The target is a bacterial DNA-binding transcriptional regulator of the MarR family, from Pseudomonadota.

Target sequence: MSARPDAPTLATDPLSKRRLRLWIRLLGVTRRAEGELRDFLRRDHATTLPRFDVMAALWRQEQPMTMTEISRWLLVSNGNVTAVVDRLEAEGLAVRLPCDSDRRAVRVALTDAGRARFDAMARAHEQEISRIFAPLDEADLAEMRRILRKLEPAA

Starting design, a minibinder of 81 residues: NPNYDRLARDLMREMDQEAREKGIPPRIRRRILRIMRRRIRRELREARRRLGGRDLTPDEIETFTYQMEQELMALFAILTQ

The two are predicted to dock like this:
Amino acid sequence: MSARPDAPTLATDPLSKRRLRLWIRLLGVTRRAEGELRDFLRRDHATTLPRFDVMAALWRQEQPMTMTEISRWLLVSNGNVTAVVDRLEAEGLAVRLPCDSDRRAVRVALTDAGRARFDAMARAHEQEISRIFAPLDEADLAEMRRILRKLEPAA
Amino acid sequence: NPNYDRLARDLMREMDQEAREKGIPPRIRRRILRIMRRRIRRELREARRRLGGRDLTPDEIETFTYQMEQELMALFAILTQ
């Protein structure tokens, strides 16, 4: 994609155009970070974002979760969760357990291998996030939090 | 390419079924599916270009499907308010 020939500087443009350019910059940063995280999971852990997210949900809960509980947590369909759980189970990272109170319901838990795998990935994932955002120091992060709060909906 | 076209068709079929199961009114369902069809087509065209026309791997299909499902759920929430 070639450079845009006539982009004016932020200092000379009306506020509306400067806000639009901020939006374009935020999209670029977000898409780059997301791509790097997907590549990190594939390259270093032979996994995908959906498998990582399902494992994260199971890891945070004290007890096994139904497919519906996982899907609500991740904001995807039950069918999508079921497909990802099938992949995790084939890898030995998750297991389906019968539900005593409802024989038609199954609950999903991480295996010991799944928990160990997620613990390693979570530490590396945090480091990858830190690497991606390394140009931002503590003062920058505080200012970003302050600024982003202005965009949150009122109570 | 049959891999990309099949993925697009399967996703649209599943999204239509999900909207019906959630009781989304037909007018809103049609609008949501139109938005998602355009979104899916654009993303798959770009992926085909970036990947030089090769088939998507199962992991790439899983990741793409997950992303599109999250966008669908967001549209359900926004458009049924």

The site on the target is largely helical. It includes the charged residues E34, R38, R51, D53 and R87, the stretch from T48 to P50, and a loop from L75 to S77 that leads toward N80. The binder meets it mainly with its third helix, where the substitutions below lie unless noted otherwise. Every structure described here, like every gain, loss or unchanged result, is computed rather than measured.

The first mutant combines E62L and T63I. Binder E62 forms salt bridges with target R51 and R87, hydrogen-bonds to T48 and rests against P50, while binder T63 only grazes target R38, T48 and P50. The pair is predicted to impair binding severely. No reliable complex emerges, and the two effects cannot be separated here. The starting sequence remains the working design, the reference for each mutant until one improves on it.

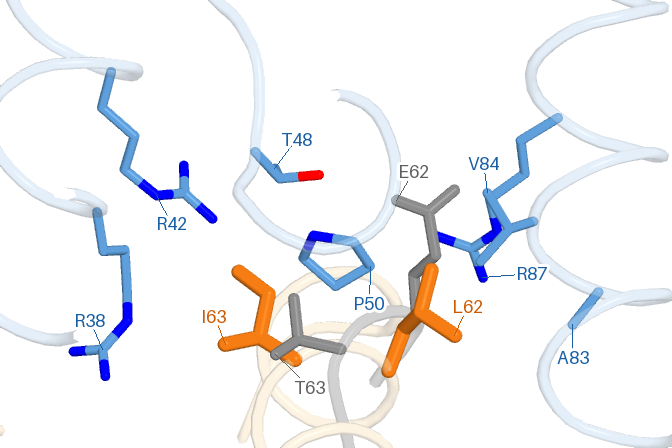
E62L and T63I near target R38, T48, P50 and R87, with old side chains in gray, new ones in orange and target residues in blue. Only one of the repeated predictions is pictured each time, with dashes for its possible hydrogen bonds; the description keeps to bonds found in a majority of the models.

Q70N shortens a glutamine that hydrogen-bonds to the backbone of target L74 and leans on V76. This is predicted to impair binding. Asparagine only brushes target L74 to V76, probably because its side chain is one carbon too short.

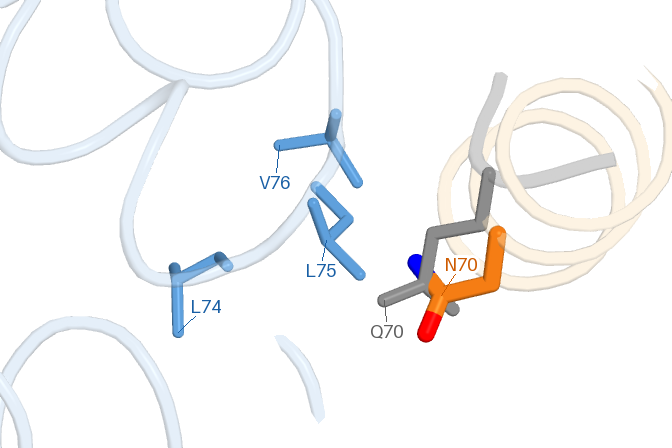
Q70N beside target L74, L75 and V76.

D59E lengthens an aspartate that lies against target T48 and pairs with R51 and R87. The substitution is predicted to impair binding. Glutamate keeps T48 and R51 but loses R87, which suggests that the placement of the charge matters.

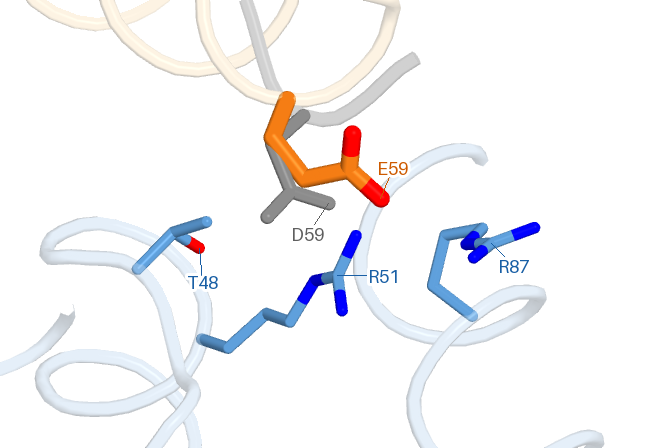
D59E with target T48, R51 and R87.

T63I now appears alone, replacing the threonine at the edge of target R38, T48 and P50. It is predicted to impair binding sharply, leaving no dependable pose. The effect therefore does not require E62L, although threonine's faint contacts do not explain it.

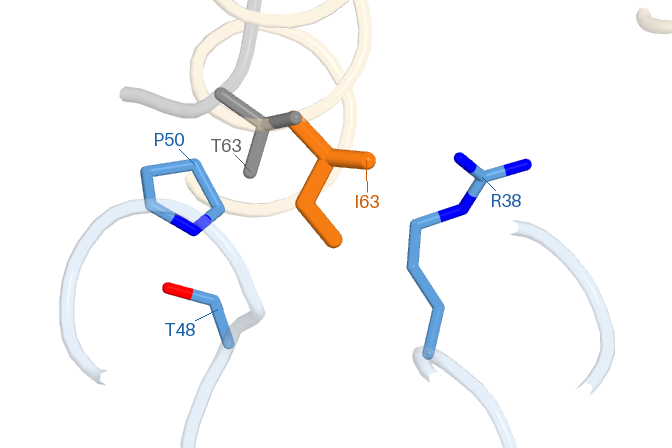
T63I with target R38, T48 and P50.

The next mutant pairs D59Y with M73I, changing the aspartate that bridges target R51 and R87 and a methionine lying across target L75, V76 and S77. Together they are predicted to impair binding greatly. The binder cannot be placed with confidence. Lost charge pairing is a plausible cause, but the branched isoleucine may contribute.

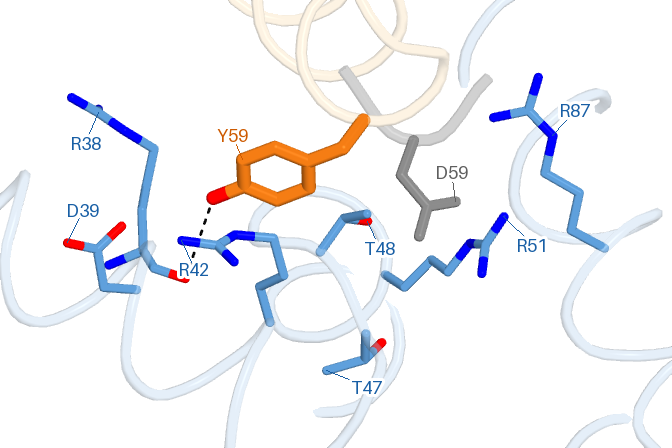
D59Y among target R38, T48, R51 and R87.

E62Y puts an aromatic ring in place of the glutamate held by target T48, R51 and R87. The change is predicted to impair binding severely, and no convincing complex forms. A bulky, neutral side chain presumably cannot stand in for a carboxylate between arginines.

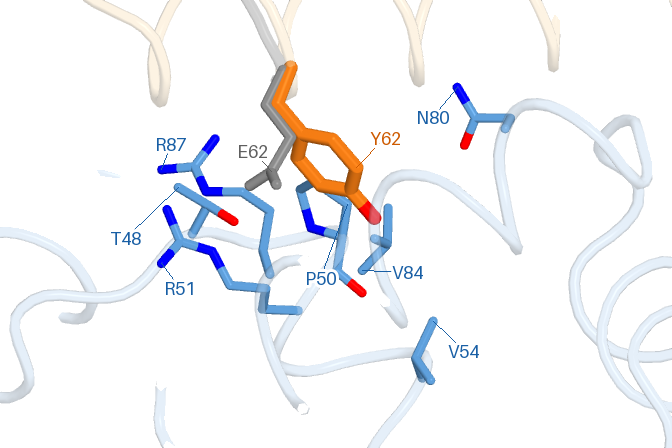
E62Y overlaid on the working design's pose, near target T48, R51 and R87.

Another mutant combines E62Y with E69D. Besides the glutamate facing the arginines, this alters binder E69, which contacts target V76 and N80 and hydrogen-bonds to S77. The combination is predicted to impair binding greatly, with no trustworthy pose. Since E62Y does that alone, we learn little about aspartate at 69.

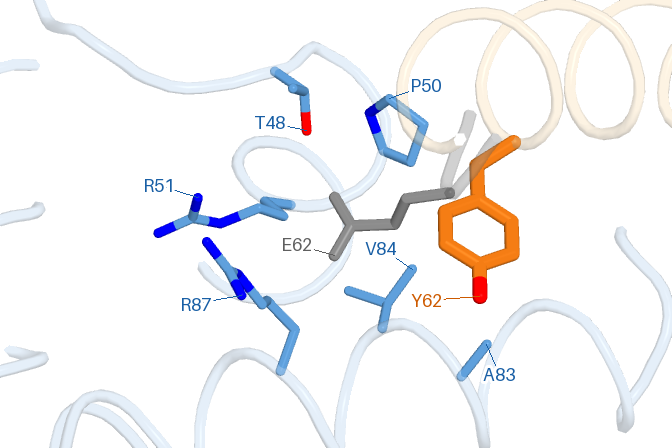
E62Y near target P50, R51, V84 and R87.

D59N swaps the carboxylate paired with target R51 and R87 for a neutral amide of similar size. It is predicted to impair binding. Asparagine still touches T48 and hydrogen-bonds to R51, and binder T63 settles against target P50, but these contacts apparently do not make up for the salt bridges.

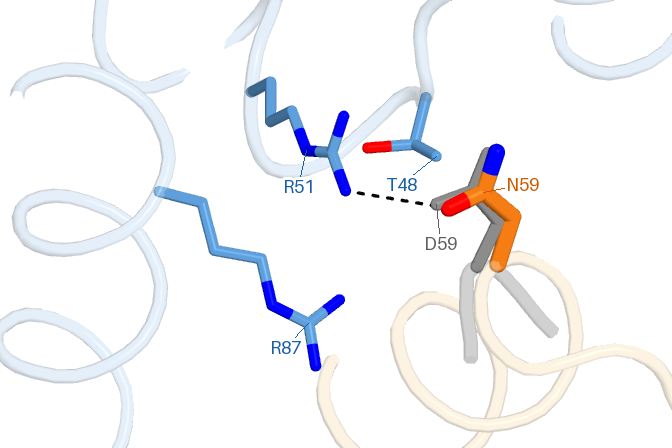
D59N beside target T48, R51 and R87.

E69Y replaces the glutamate that meets target V76, S77 and N80. Tyrosine here is predicted to impair binding. It lies against S77 and N80 but gives up V76, and although binder T63 gains contact with target P50, neither position 69 nor binder E18 keeps its hydrogen bond to target S77. The ring may be too large to fit closely against the loop.

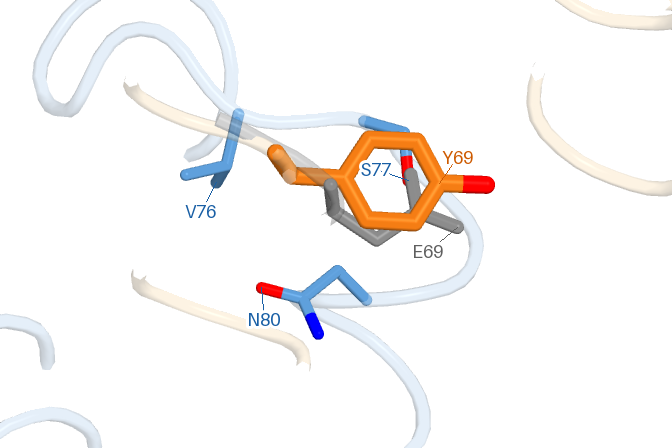
E69Y with target V76, S77 and N80.

D59I puts a branched hydrocarbon where aspartate engages target T48, R51 and R87. This is predicted to impair binding severely, and the pose becomes uncertain. Isoleucine offers the arginines neither a charge nor a hydrogen bond, which may be why it fares worse than glutamate or asparagine.

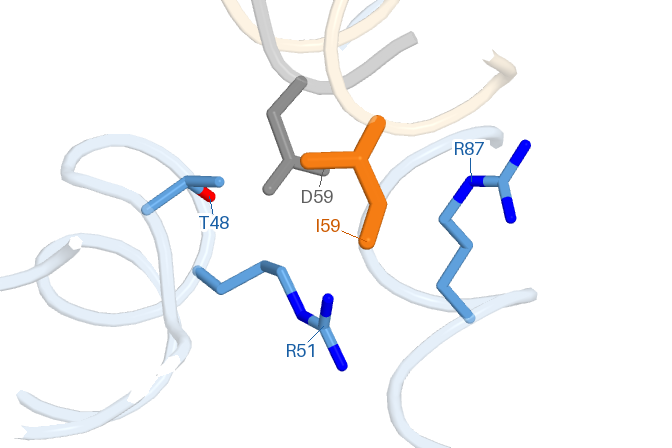
D59I near target T48, R51 and R87.

E62R and Y66H come together. The first reverses the charge that pairs with target R51 and R87, and the second replaces a tyrosine that rests on target P50, D53 and V76 and hydrogen-bonds to D53. The double change is predicted to impair binding greatly, and no credible complex results. Repulsion among arginines is a likely cause, but the histidine's share is unknown.

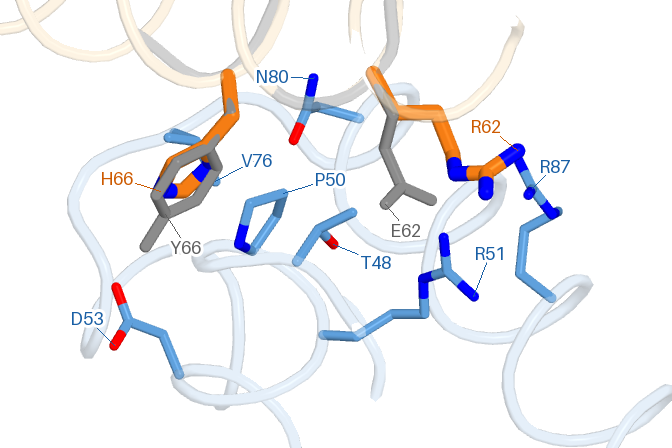
E62R and Y66H overlaid on the working design's pose, near target P50, R51, D53, V76 and R87.

T63E gives a longer, acidic side chain to the position that skims target R38, T48 and P50. It is predicted to improve binding. The glutamate fits against target R38, T48 and L49, forming a salt bridge with R38 and a hydrogen bond to the L49 backbone. Binder E62 also gains contact with target V84, and binder Y66 with target L49. The contrast with isoleucine suggests that this spot suits a polar group with enough reach. T63E enters the working design.

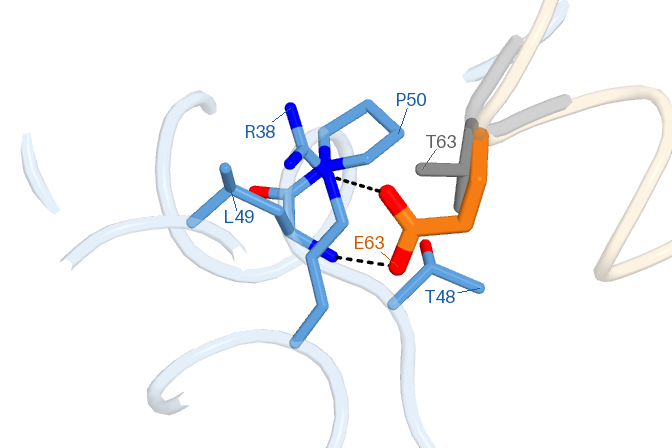
T63E with target R38, T48, L49 and P50.

E62M with E63Q neutralizes two neighboring glutamates, one paired with target R51 and R87 and the other with target R38. Making both changes is predicted to impair binding severely, and the binder has no reliable placement. The loss of charge opposite the arginines is the probable reason, though neither substitution is tested alone.

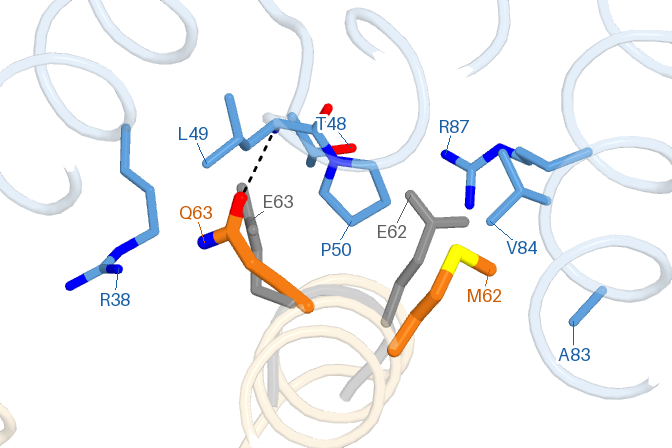
E62M and E63Q near target R38, T48, L49 and R87.

T65S and E69S introduce two serines. Binder T65 makes only glancing contact with target N80, while binder E69 touches target V76 and N80 and hydrogen-bonds to S77. This pair is predicted to improve binding. The backbone of binder S65 now hydrogen-bonds to target N80. Binder S69 keeps the V76 and N80 contacts and hydrogen-bonds to both the side chain and backbone of target S77, while binder E62 loses its contact with target V84. Smaller side chains may let the helix sit closer to the loop, but the credit cannot be assigned to either one. Both join the working design.

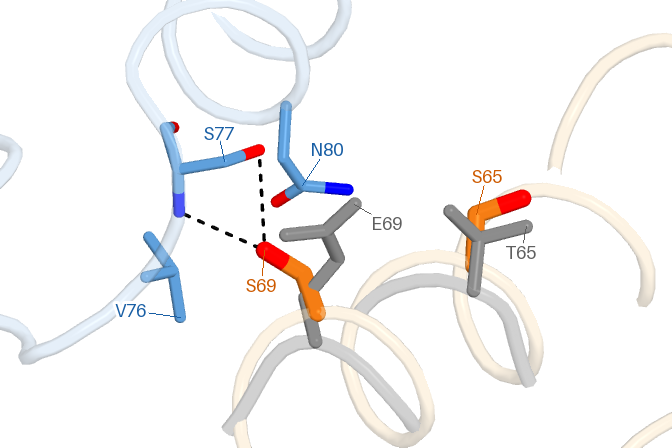
T65S and E69S beside target V76, S77 and N80.

M73A trims the methionine that spans target L75, V76 and S77 to a methyl group. The truncation is predicted to impair binding. Alanine scarcely reaches L75 and V76, so the loss probably reflects less buried nonpolar surface.

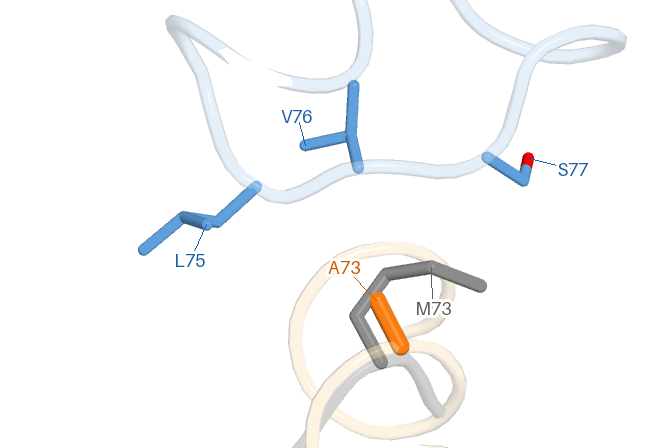
M73A with target L75, V76 and S77.

Q17R and Q70R turn two glutamines into arginines. Binder Q17, in the first helix, has no lasting contact with the target, and binder Q70 at this stage simply leans on target V76. Binding is predicted to stay about the same. Binder R17 makes no consistent contact either. Binder R70 keeps target V76 and forms a salt bridge with target E34, but also comes close to target R38, so attraction and repulsion may cancel. Neither substitution is kept.

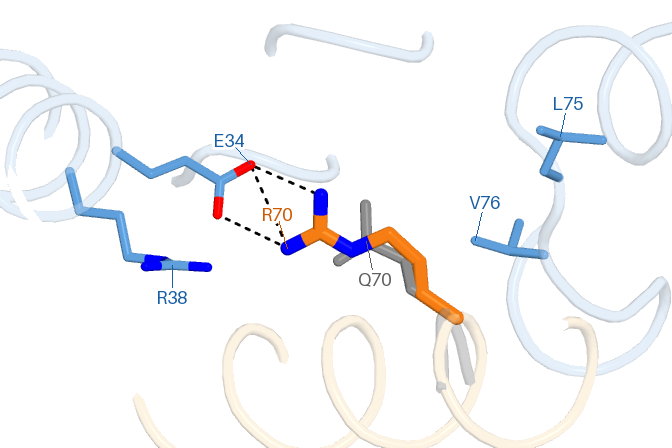
Q70R near target E34, R38, L75 and V76.

E18R is combined with S69R. Binder E18, in the first helix, touches target S77 and hydrogen-bonds to the N78 backbone, while binder S69 sits against target V76 and N80 and hydrogen-bonds to S77. The two arginines are predicted to impair binding sharply, leaving the pose in doubt. Crowding at position 69 is plausible, but the charge reversal at 18 could also matter.

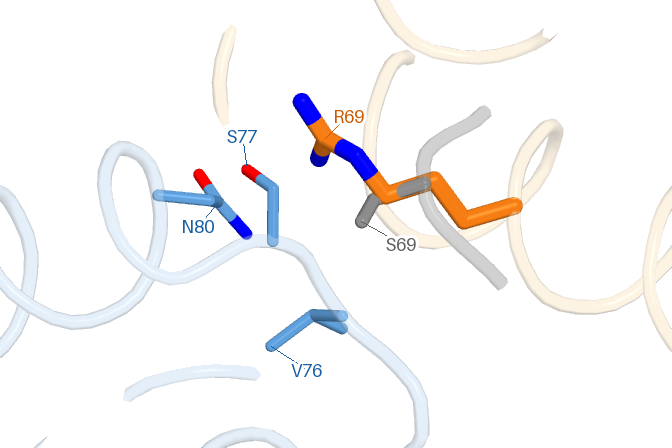
S69R beside target V76, S77 and N80.

E18F and M73H put rings in place of the glutamate that meets target S77 and N78 and the methionine covering target L75 to S77. Together they are predicted to impair binding greatly. Phenylalanine makes no lasting contact, histidine still touches the same loop residues, and binder E62 shifts its packing from target R87 to V84. The lost E18 contacts and a more polar residue at 73 may both contribute, though the contacts do not fully explain so large an effect.

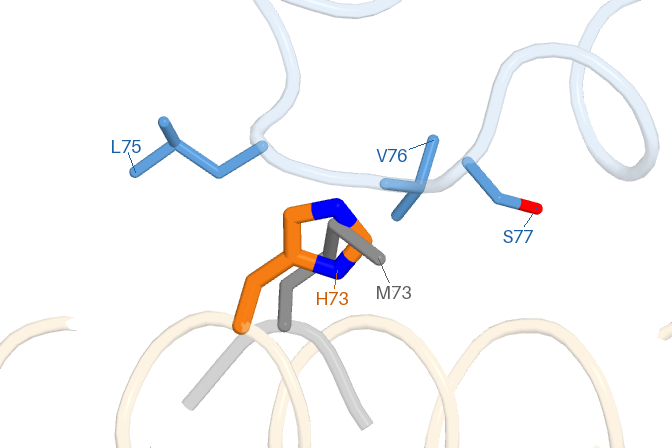
M73H with target L75, V76 and S77.

E14D shortens a first-helix glutamate that has no persistent contact with the target. It is predicted to leave binding essentially unchanged. Aspartate likewise stays out of the interface, which probably accounts for the result, although the backbone of binder P58 gains a hydrogen bond to target R87. The working design keeps E14.

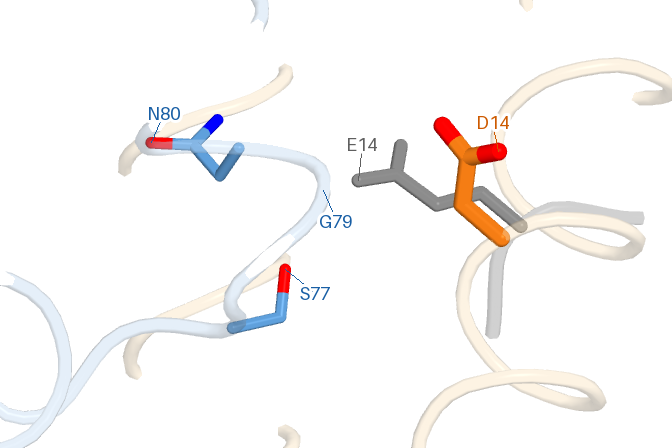
E14D with target S77, G79 and N80.

The best design overall carries T63E, T65S and E69S. Together these are predicted to improve binding greatly over the starting design, and the interface is modelled with confidence.

Final design: NPNYDRLARDLMREMDQEAREKGIPPRIRRRILRIMRRRIRRELREARRRLGGRDLTPDEIEEFSYQMSQELMALFAILTQ

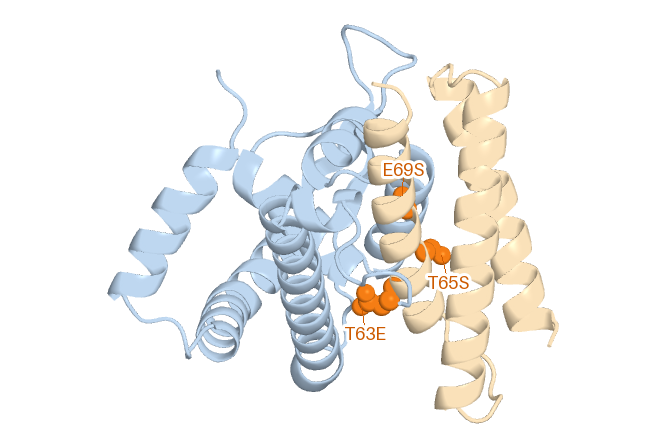
The final complex, with the target in pale blue, the binder in pale orange and the side chains that differ from the start as orange spheres.

For this target, the predictions favor a helix that presents acidic residues to the arginine-rich part of the site. Binder D59 and E62 pair with target R51 and R87, and aspartate is preferred to the longer glutamate at 59. Binder E63 lies against target R38 and hydrogen-bonds to the L49 backbone, although its salt bridge is absent from the final model. Binder Y66, never changed alone, links target P50, D53 and V76.

Toward the target's loop, the predictions favor small polar serines at binder positions 65 and 69, taken as a pair, with the reach of glutamine at 70 and a long nonpolar methionine at 73. Binder E18 adds contact from the first helix. They disfavor removing the negative charge at 59 or 62, isoleucine at 63, a bulky side chain at 69, and shortening the residues at 70 or 73.